# Substitutions in a minibinder against the ribonuclease VapC

The target was VapC from an Actinomycetes bacterium, a member of a ribonuclease family known from bacterial toxin–antitoxin systems.

Target sequence: MIVYLDTSALVKALIEEEGSEVAAVLWSEADGIYSSRLAYPEARAALAASLRGNRSNIQQHREARTELERRWMQLSIVEVSPEVAGAAGEVAEEYGLGGYDAVHLASAFASGGGDITLVTWDRDLAQAGSRAGLGVAPALHL

Starting minibinder (86 residues): SRFIILAELLLNLIPQNGPGLDEQIAEQEKVVKVLKDTSDAGLEVTAETATEQIAKTEDIVAKIPKPSTPVLGMAEKLIERLEEVQ

Here is the predicted structure of the unmutated complex.
């Protein structure tokens, strides 16, 4: 099974929170794991926001940063090429997505077309992926 | 438990709002329940339970018209892990 992780799914592998057990199983069971180059700065921003908001301390932040680098090496990365950016513009308009979600949806299609499982905890992206004919996991109400 | 998560992921991939799939969804919920109850009791999945849940999972997927590649792939992973118990 081939999966595409958006940033919400990637962050579940970096810090212990609700859904981290699901992310761990997906990492161990998948035959291929894709994400966008965009997920790296998004994940770094999420970790920094957690530190600034006192949801993590400096030691937890360092550990999450190290885990990001380790997990990143395991991903097949979809670049935000002119073609992906153009497709993202089309899906943003069609599904009413924000730009970041649109890049993730377009990148999921670039990873394996309709055969990829989109893994996200973002409701708007999950709904758009489902309407676009992707398998989407987990469900919004898990 | 890996079994519970794989079973829940399969449930999530069955079209939830599509007509004609209520029975398959209900049967997959029973698979999840058996695996959760086993884990909650602190028990290992037995070869007998694994055999039963493999057969049920195969029947569920066989009754889905035109099952998607994600559905088939997730079912395969669940079945493979249950087969390791046998």
């Amino acid at each position: 099974m081939i999966v595409y992780l958006d940033t919400s799914a990637l962050v579940k592998a970096l810090i212990e929170e609700e859904g981290s057990e699901v992310a761990a199983v997906l990492w161990s069971e998948a035959d291929g794991i894709y994400s966008s180059r965009l997920a790296y700065p998004e994940a770094r921003a999420a970790l920094a926001a957690s530190l600034r908001g006192n949801r993590s301390n400096i030691q937890q932040h360092r550990e999450a940063r190290t885990e990001l680098e380790r997990r990143w090496m395991q991903l097949s990365i979809v670049e935000v090429s002119p073609e992906v950016a153009g497709a993202a513009g089309e899906v943003a308009e069609e599904y009413g997505l924000g730009g970041y979600d649109a890049v993730h949806l377009a990148s999921a299609f670039a990873s394996g077309g309709g055969d990829i499982t989109l893994v996200t905890w973002d409701r708007d992206l999950a709904q758009a992926g489902s309407r676009a004919g992707l398998g989407v996991a987990p469900a919004l109400h898990l | 438990s890996r079994f519970i998560i794989l079973a829940e992921l399969l449930l999530n991939l069955i079209p939830q709002n599509g007509p004609g799939l209520d029975e398959q969804i209900a049967e997959q919920e029973k698979v999840v329940k058996v695996l959760k109850d086993t884990s909650d009791a602190g028990l290992e999945v037995t070869a007998e339970t694994a055999t039963e849940q493999i057969a049920k999972t195969e029947d569920i997927v066989a009754k889905i018209p035109k099952p998607s590649t994600p559905v088939l792939g997730m079912a395969e992973k669940l079945i493979e892990r249950l087969e390791e118990v046998q």

The site combined a target helix (Glu21 to Glu29) with Met1, Asp31, the stretch from Asp115 to Thr117, and the loop from Gly135 to Ala139. The binder faced it with helices 1 and 4. All structures and binding outcomes here were computed, and none was measured.

Each step modified the working design, the best one so far, and was compared with it. Substituted residues belong to the binder, and their contact partners to the target.

## 1. Q24P

Gln24, in helix 2, had no steady contact with the target. Replacing it with proline put the variant ahead in the prediction, and it became the working design. Pro24 made no contact either, and binder Leu13 lost its packing against Val136, so the contacts did not explain the gain.

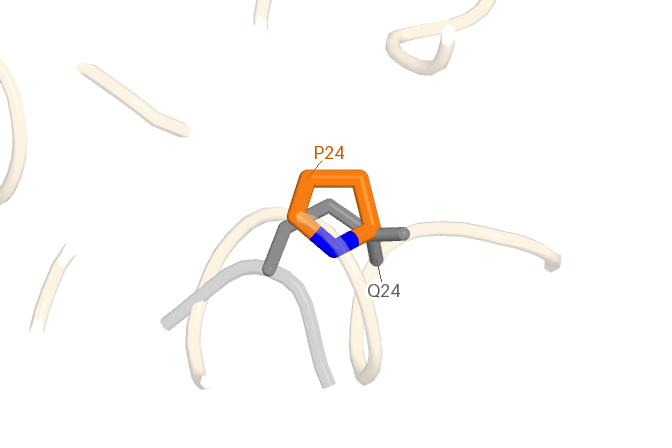
Q24P has no target residue near enough to draw; close-ups show old side chains in gray, new ones in orange and target residues in blue. These views use one predicted model apiece and draw its polar contacts as dashes; the text counts only contacts that most of the models share.

## 2. R2H, L9K, R81V

Arg2 (helix 1) and Arg81 (helix 4) formed salt bridges with Glu29, Arg2 also hydrogen-bonded to Ser28, and Leu9 lay against Val22 and Leu26. The variant came out far behind in the prediction, with no reliable placement on the target. Removing the arginines or putting lysine's charge on a hydrophobic patch could each have been responsible.

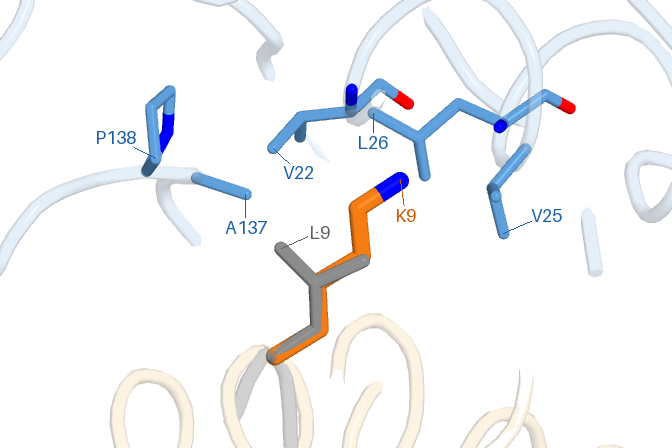
L9K, overlaid on the earlier pose, near target Val22, Val25 and Leu26.

## 3. L6Y, N12H, L13S

Along helix 1, Leu6 rested on Val25 and Glu29, Asn12 on Ala139, and Leu13 on Gly135. In the prediction this trio fell far behind, and no convincing complex emerged. Tyrosine may have crowded the target helix, or small, polar serine may have left the loop uncovered.

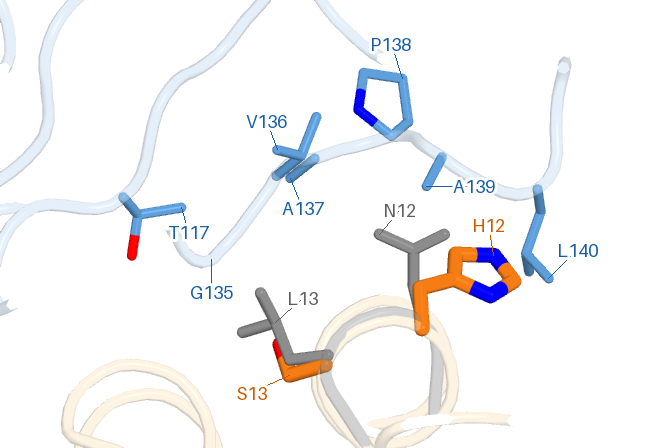
N12H and L13S, overlaid on the earlier pose, beside target Gly135 to Leu140.

## 4. R2A, I5E, E8I

Arg2 engaged Ser28 and Glu29, Ile5 sat against Glu21, Val22 and Val25, and Glu8 had no lasting partner. The prediction put the variant far behind and left its position uncertain. Glu5 was a plausible culprit, bringing negative charge near the valines and Glu21, though the substitutions were not separated.

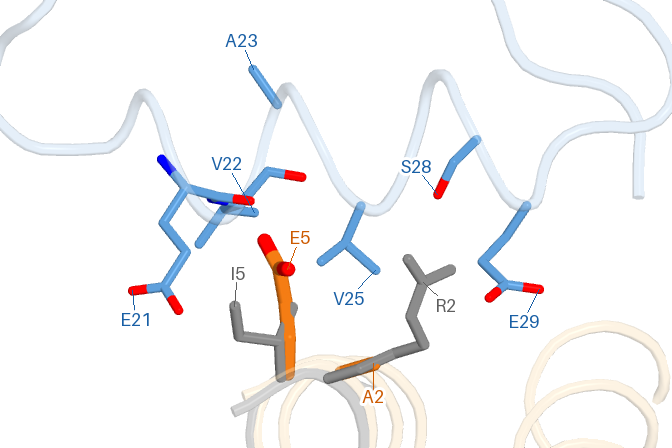
I5E and R2A, overlaid on the earlier pose, near target Glu21, Val22, Val25 and Glu29.

## 5. K66N

Lys66 lay in a loop, with no regular target contact. The asparagine variant came out level in the prediction and was not kept. Asn66 also stayed clear, suggesting that this charge mattered little.

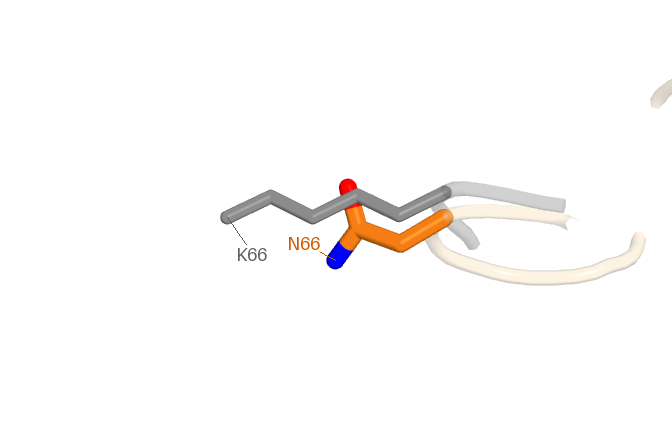
K66N, with no target residue within drawing distance.

## 6. D59E

Asp59, in helix 3, did not engage the target. The prediction was about even, so aspartate stayed. Glutamate kept the charge and added a methylene, but still found no partner.

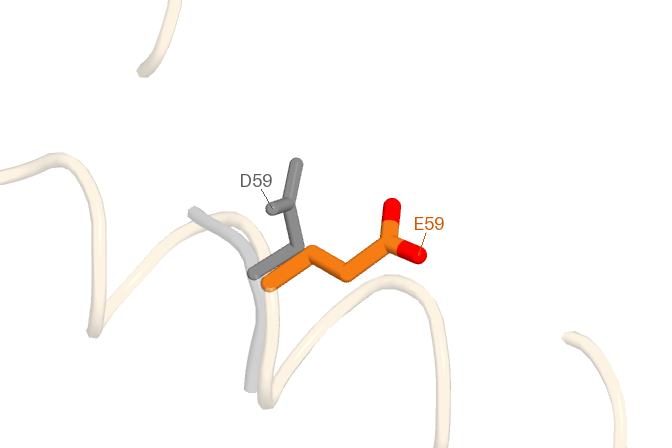
D59E, with no target residue close enough to show.

## 7. L13Q

Leu13 packed against Gly135. This single substitution left the design far behind in the prediction. Gln13 only grazed Val136 and Ala137. Glycine has no side chain and leaves its backbone open to a neighbour, and branched, nonpolar leucine probably covered that surface better than a flexible amide did.

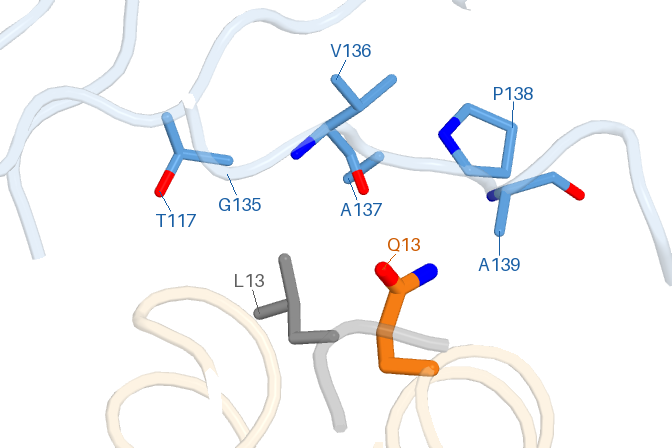
L13Q beside target Thr117 and Gly135 to Ala139.

## 8. R2Q, L9S, R81I

Arg2 and Arg81 paired with Glu29, while Leu9 covered Val22 and Leu26. The combination landed far behind in the prediction, without a dependable binding geometry. As in step 2, both charges and a hydrophobic contact went together, so the blame could not be divided.

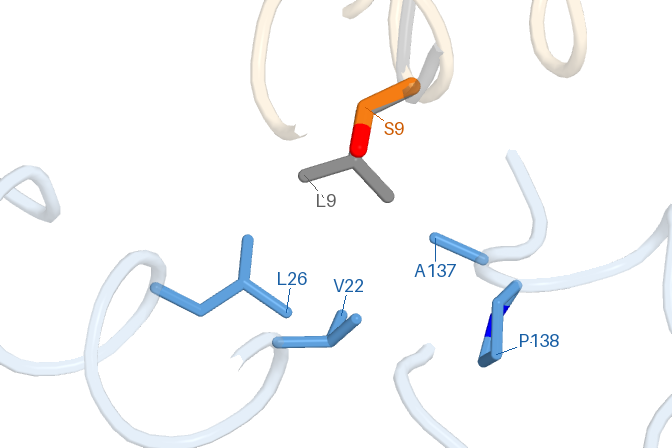
L9S, overlaid on the earlier pose, near target Val22, Leu26 and Pro138.

## 9. L43G

Leu43 was a loop residue with no steady target partner. Glycine came out neither ahead nor behind in the prediction and was not adopted. It made no contact either, and the loop apparently tolerated losing the side chain.

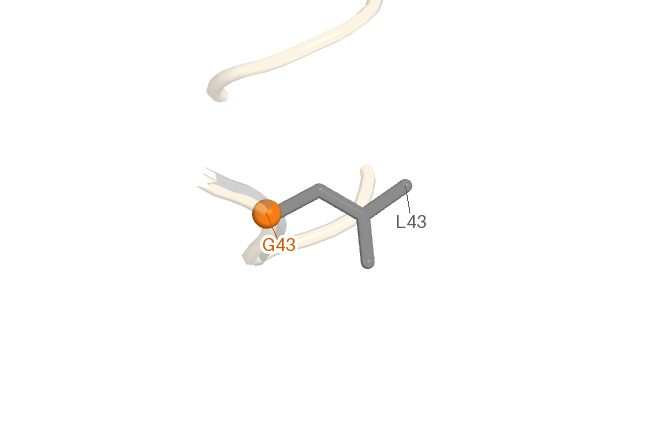
L43G, with no target residue near enough to appear.

## 10. S1N, N12G, Q28M

Ser1 brushed Glu21, Asn12 packed against Ala139, and Gln28 in helix 2 had no target partner. This variant came out far ahead in the prediction and became the working design, retaining Pro24. Asn1 and Met28 made no steady contacts, and Gly12 only skimmed Ala139. Removing a side chain may have let helix 1 settle against the loop, but the contacts offered no clear explanation, and no substitution could be credited alone.

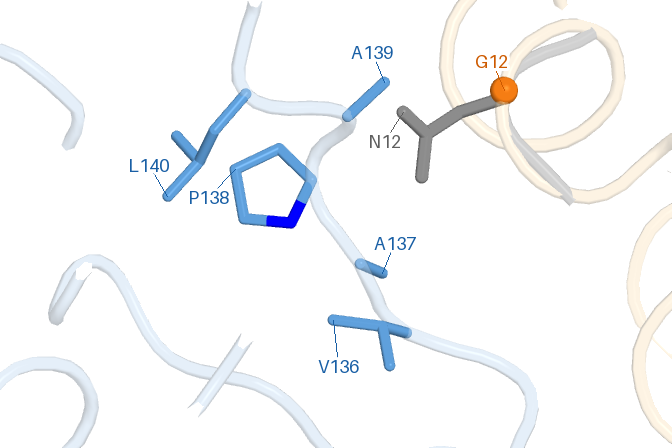
N12G beside target Val136 to Leu140.

## 11. I5R, L13E, P70I

Ile5 lay on Glu21, Val22 and Val25, Leu13 on Gly135, and Pro70 in helix 4 on Asp115 and Gly135. The result was far behind in the prediction, with no trustworthy pose. Charges at two hydrophobic contacts were a likely cause, and losing proline's compact ring may have contributed.

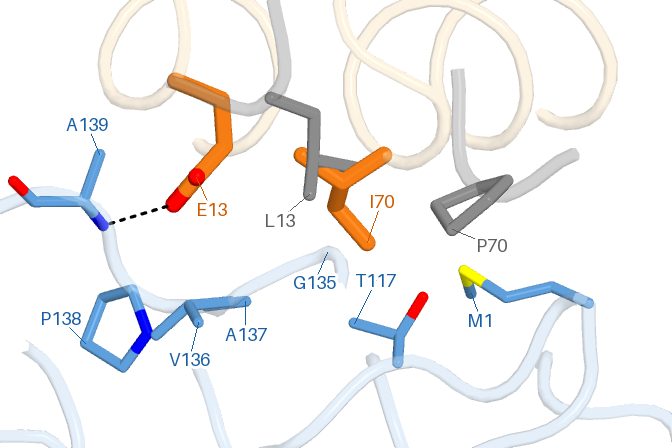
P70I and L13E near target Met1, Thr117 and Gly135 to Ala139.

## 12. N1S, E58K, T69P

Asn1 and Glu58 (helix 3) lacked steady contacts, while Thr69 (helix 4) packed against and hydrogen-bonded to Asp115. The prediction showed essentially a tie, and the working design stood. Ser1 brushed Glu21, Lys58 stayed clear, and Pro69 kept the packing without the hydrogen bond, which therefore seemed dispensable in this combination.

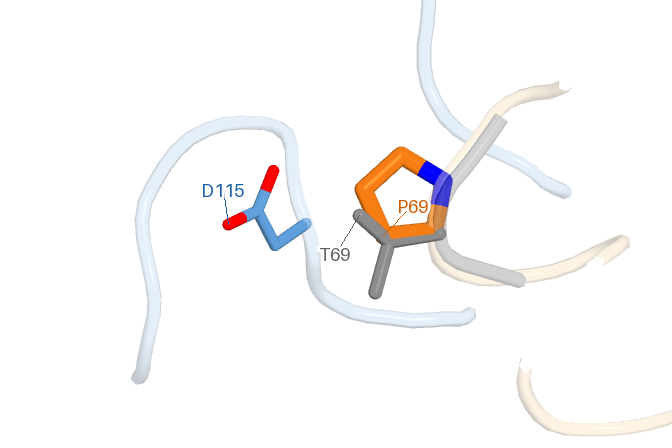
T69P beside target Asp115.

## 13. E83K

Glu83, in helix 4, had no persistent target contact. Reversing its charge left the design level in the prediction, and glutamate was retained. Lys83 formed no salt bridge, presumably because the target's acidic residues were out of reach.

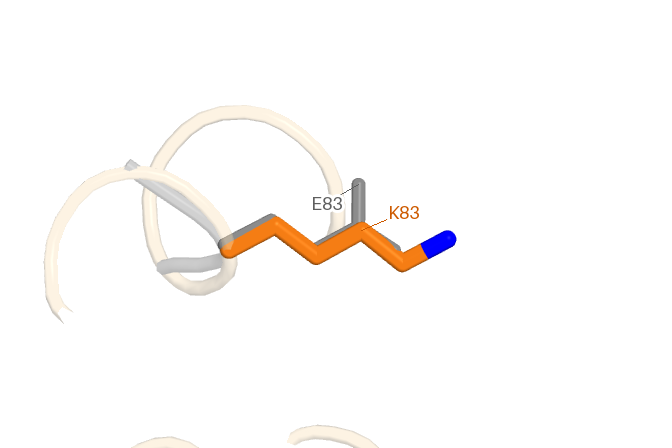
E83K, with no target residue close enough to draw.

## 14. G12V, L13H, R81L

Gly12 skimmed Ala139, Leu13 covered Gly135, and Arg81 paired with Glu29. The variant finished far behind in the prediction.

It did make new contacts. Val12 formed a backbone hydrogen bond with His141, and His13 packed along Ala137 to Ala139, hydrogen-bonding to the backbone of Val136 and Ala139. However, Leu81 touched Glu29 without a salt bridge, and the binder lost Leu6's packing on Glu29, Leu9's on Pro138 and Thr69's hydrogen bond to Asp115. The new contacts apparently came at the expense of the wider fit.

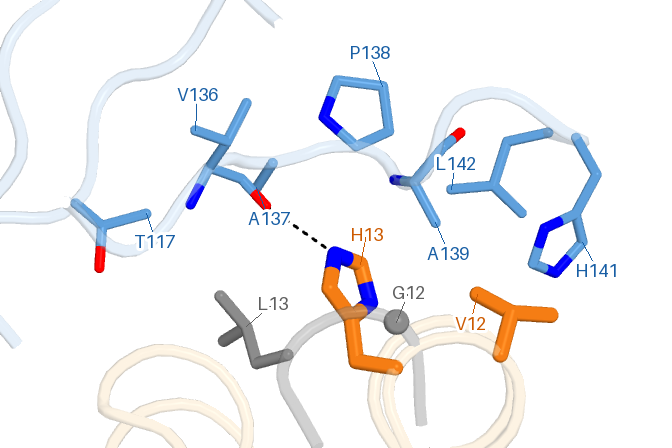
L13H and G12V near target Val136 to Ala139 and His141.

## 15. R2K

Arg2 formed a salt bridge with Glu29. Lysine drew level in the prediction and was not carried forward. It kept the bridge and packed against Val25, while binder Leu6 lost touch with Glu29. Either positive side chain seemed to serve.

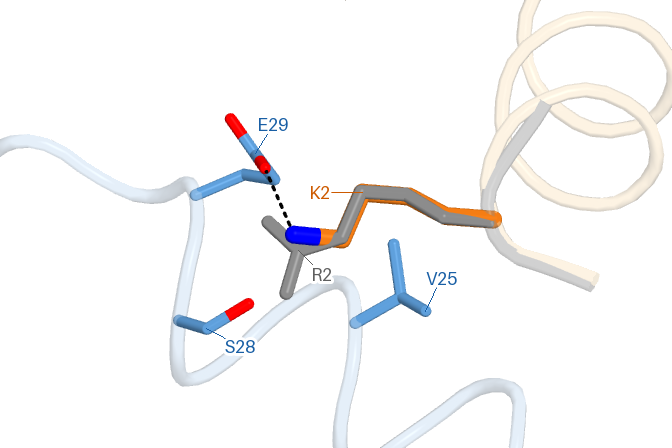
R2K near target Val25, Ser28 and Glu29.

## 16. L6M, L13A, P70A

Leu6 touched Val25 and Glu29, Leu13 touched Gly135, and Pro70 spanned Asp115 and Gly135. Together the substitutions came out far behind in the prediction. Met6 kept its partners, but Ala13 lost contact, Ala70 retained only Gly135, and binder Met74 shifted from Met1 to Ala137. The alanines were probably too small to maintain the packing.

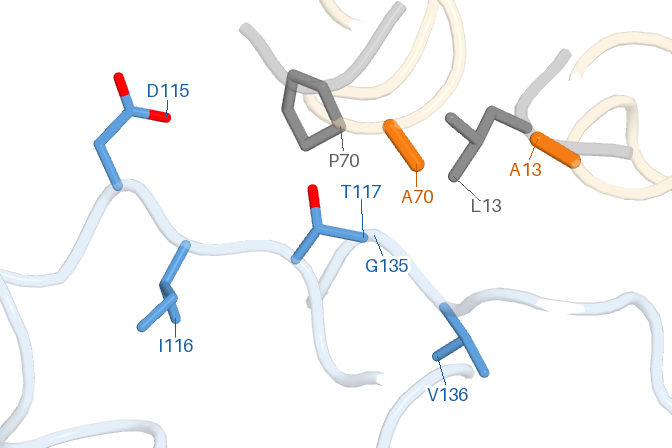
P70A and L13A near target Asp115, Thr117 and Gly135.

## 17. L9M, M74R, K77L

Leu9 lay against Val22, Leu26 and Pro138, and Met74 in helix 4 against Met1. Lys77 packed on Met1 and Glu29, hydrogen-bonded to the Glu29 backbone and formed a salt bridge with Asp31. The prediction placed this variant far behind and could not position it reliably. Leucine could not reproduce lysine's polar bonds, and arginine probably suited the nonpolar surface at Met1 poorly.

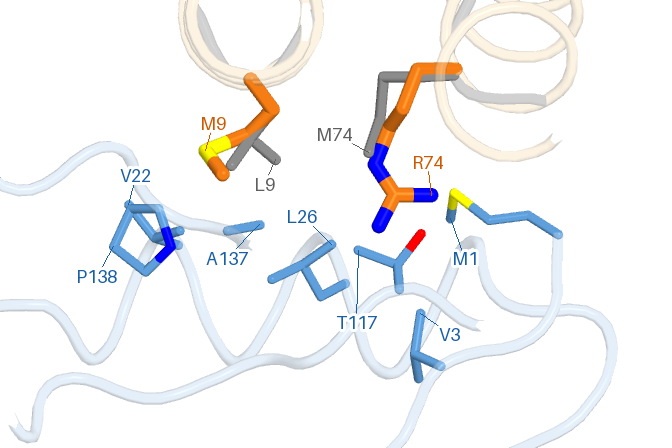
L9M and M74R, overlaid on the earlier pose, near target Met1, Val22, Leu26 and Pro138.

## 18. I5M, G12K, R81D

Ile5 packed on Glu21, Val22 and Val25, Gly12 grazed Ala139, and Arg81 paired with Glu29. This set trailed far behind in the prediction, yielding no credible complex. Asp81 may have repelled Glu29, although lysine's bulk or the loss of isoleucine's branched shape could also have mattered.

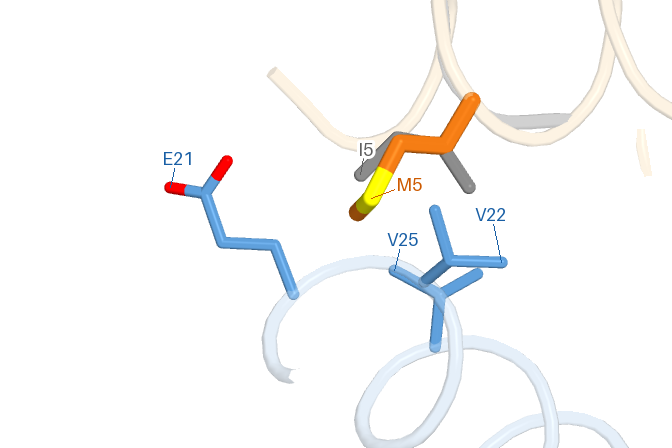
I5M, overlaid on the earlier pose, beside target Glu21, Val22 and Val25.

## 19. I5P, L13F, P70A

Ile5 contacted the target helix, while Leu13 and Pro70 both met Gly135. The variant came out far behind in the prediction, its placement unresolved. Proline may have distorted helix 1, and phenylalanine, though hydrophobic, may have been the wrong shape for leucine's place.

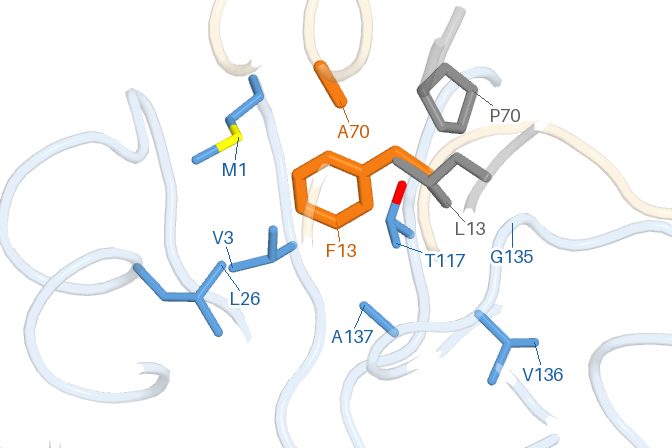
L13F and P70A near target Met1, Thr117 and Gly135 to Ala137.

## The resulting design

The best design came from step 10 and carried S1N, N12G, Q24P and Q28M. It was far ahead of the start in the prediction, with a confidently modelled interface.

Final sequence: NRFIILAELLLGLIPQNGPGLDEPIAEMEKVVKVLKDTSDAGLEVTAETATEQIAKTEDIVAKIPKPSTPVLGMAEKLIERLEEVQ

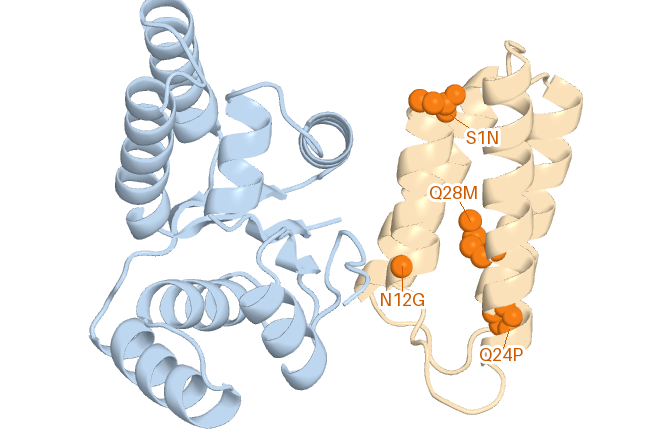
The final complex, with the target in pale blue, the binder in pale orange and side chains differing from the start as orange spheres.

## What this target wants

The predictions favored branched hydrophobic side chains along binder helix 1, with Ile5, Leu6 and Leu9 covering target Val22, Val25 and Leu26, and Leu13 against Gly135. In helix 4, they favored keeping compact Pro70 against Asp115 and Gly135, and nonpolar Met74 against Met1. Positive charges suited the acidic edge: arginine or lysine at position 2 and Arg81 for Glu29, and Lys77 for Asp31. Glycine at position 12 belonged to the best combination, though its own contribution was unknown.

The predictions argued against polar or charged residues at the hydrophobic contacts, shrinking the side chains around Gly135, and removing the positive charges. Most of that evidence came from grouped substitutions. Leu13 had the most direct support, since glutamine alone put the design far behind and so did every combination that replaced this leucine.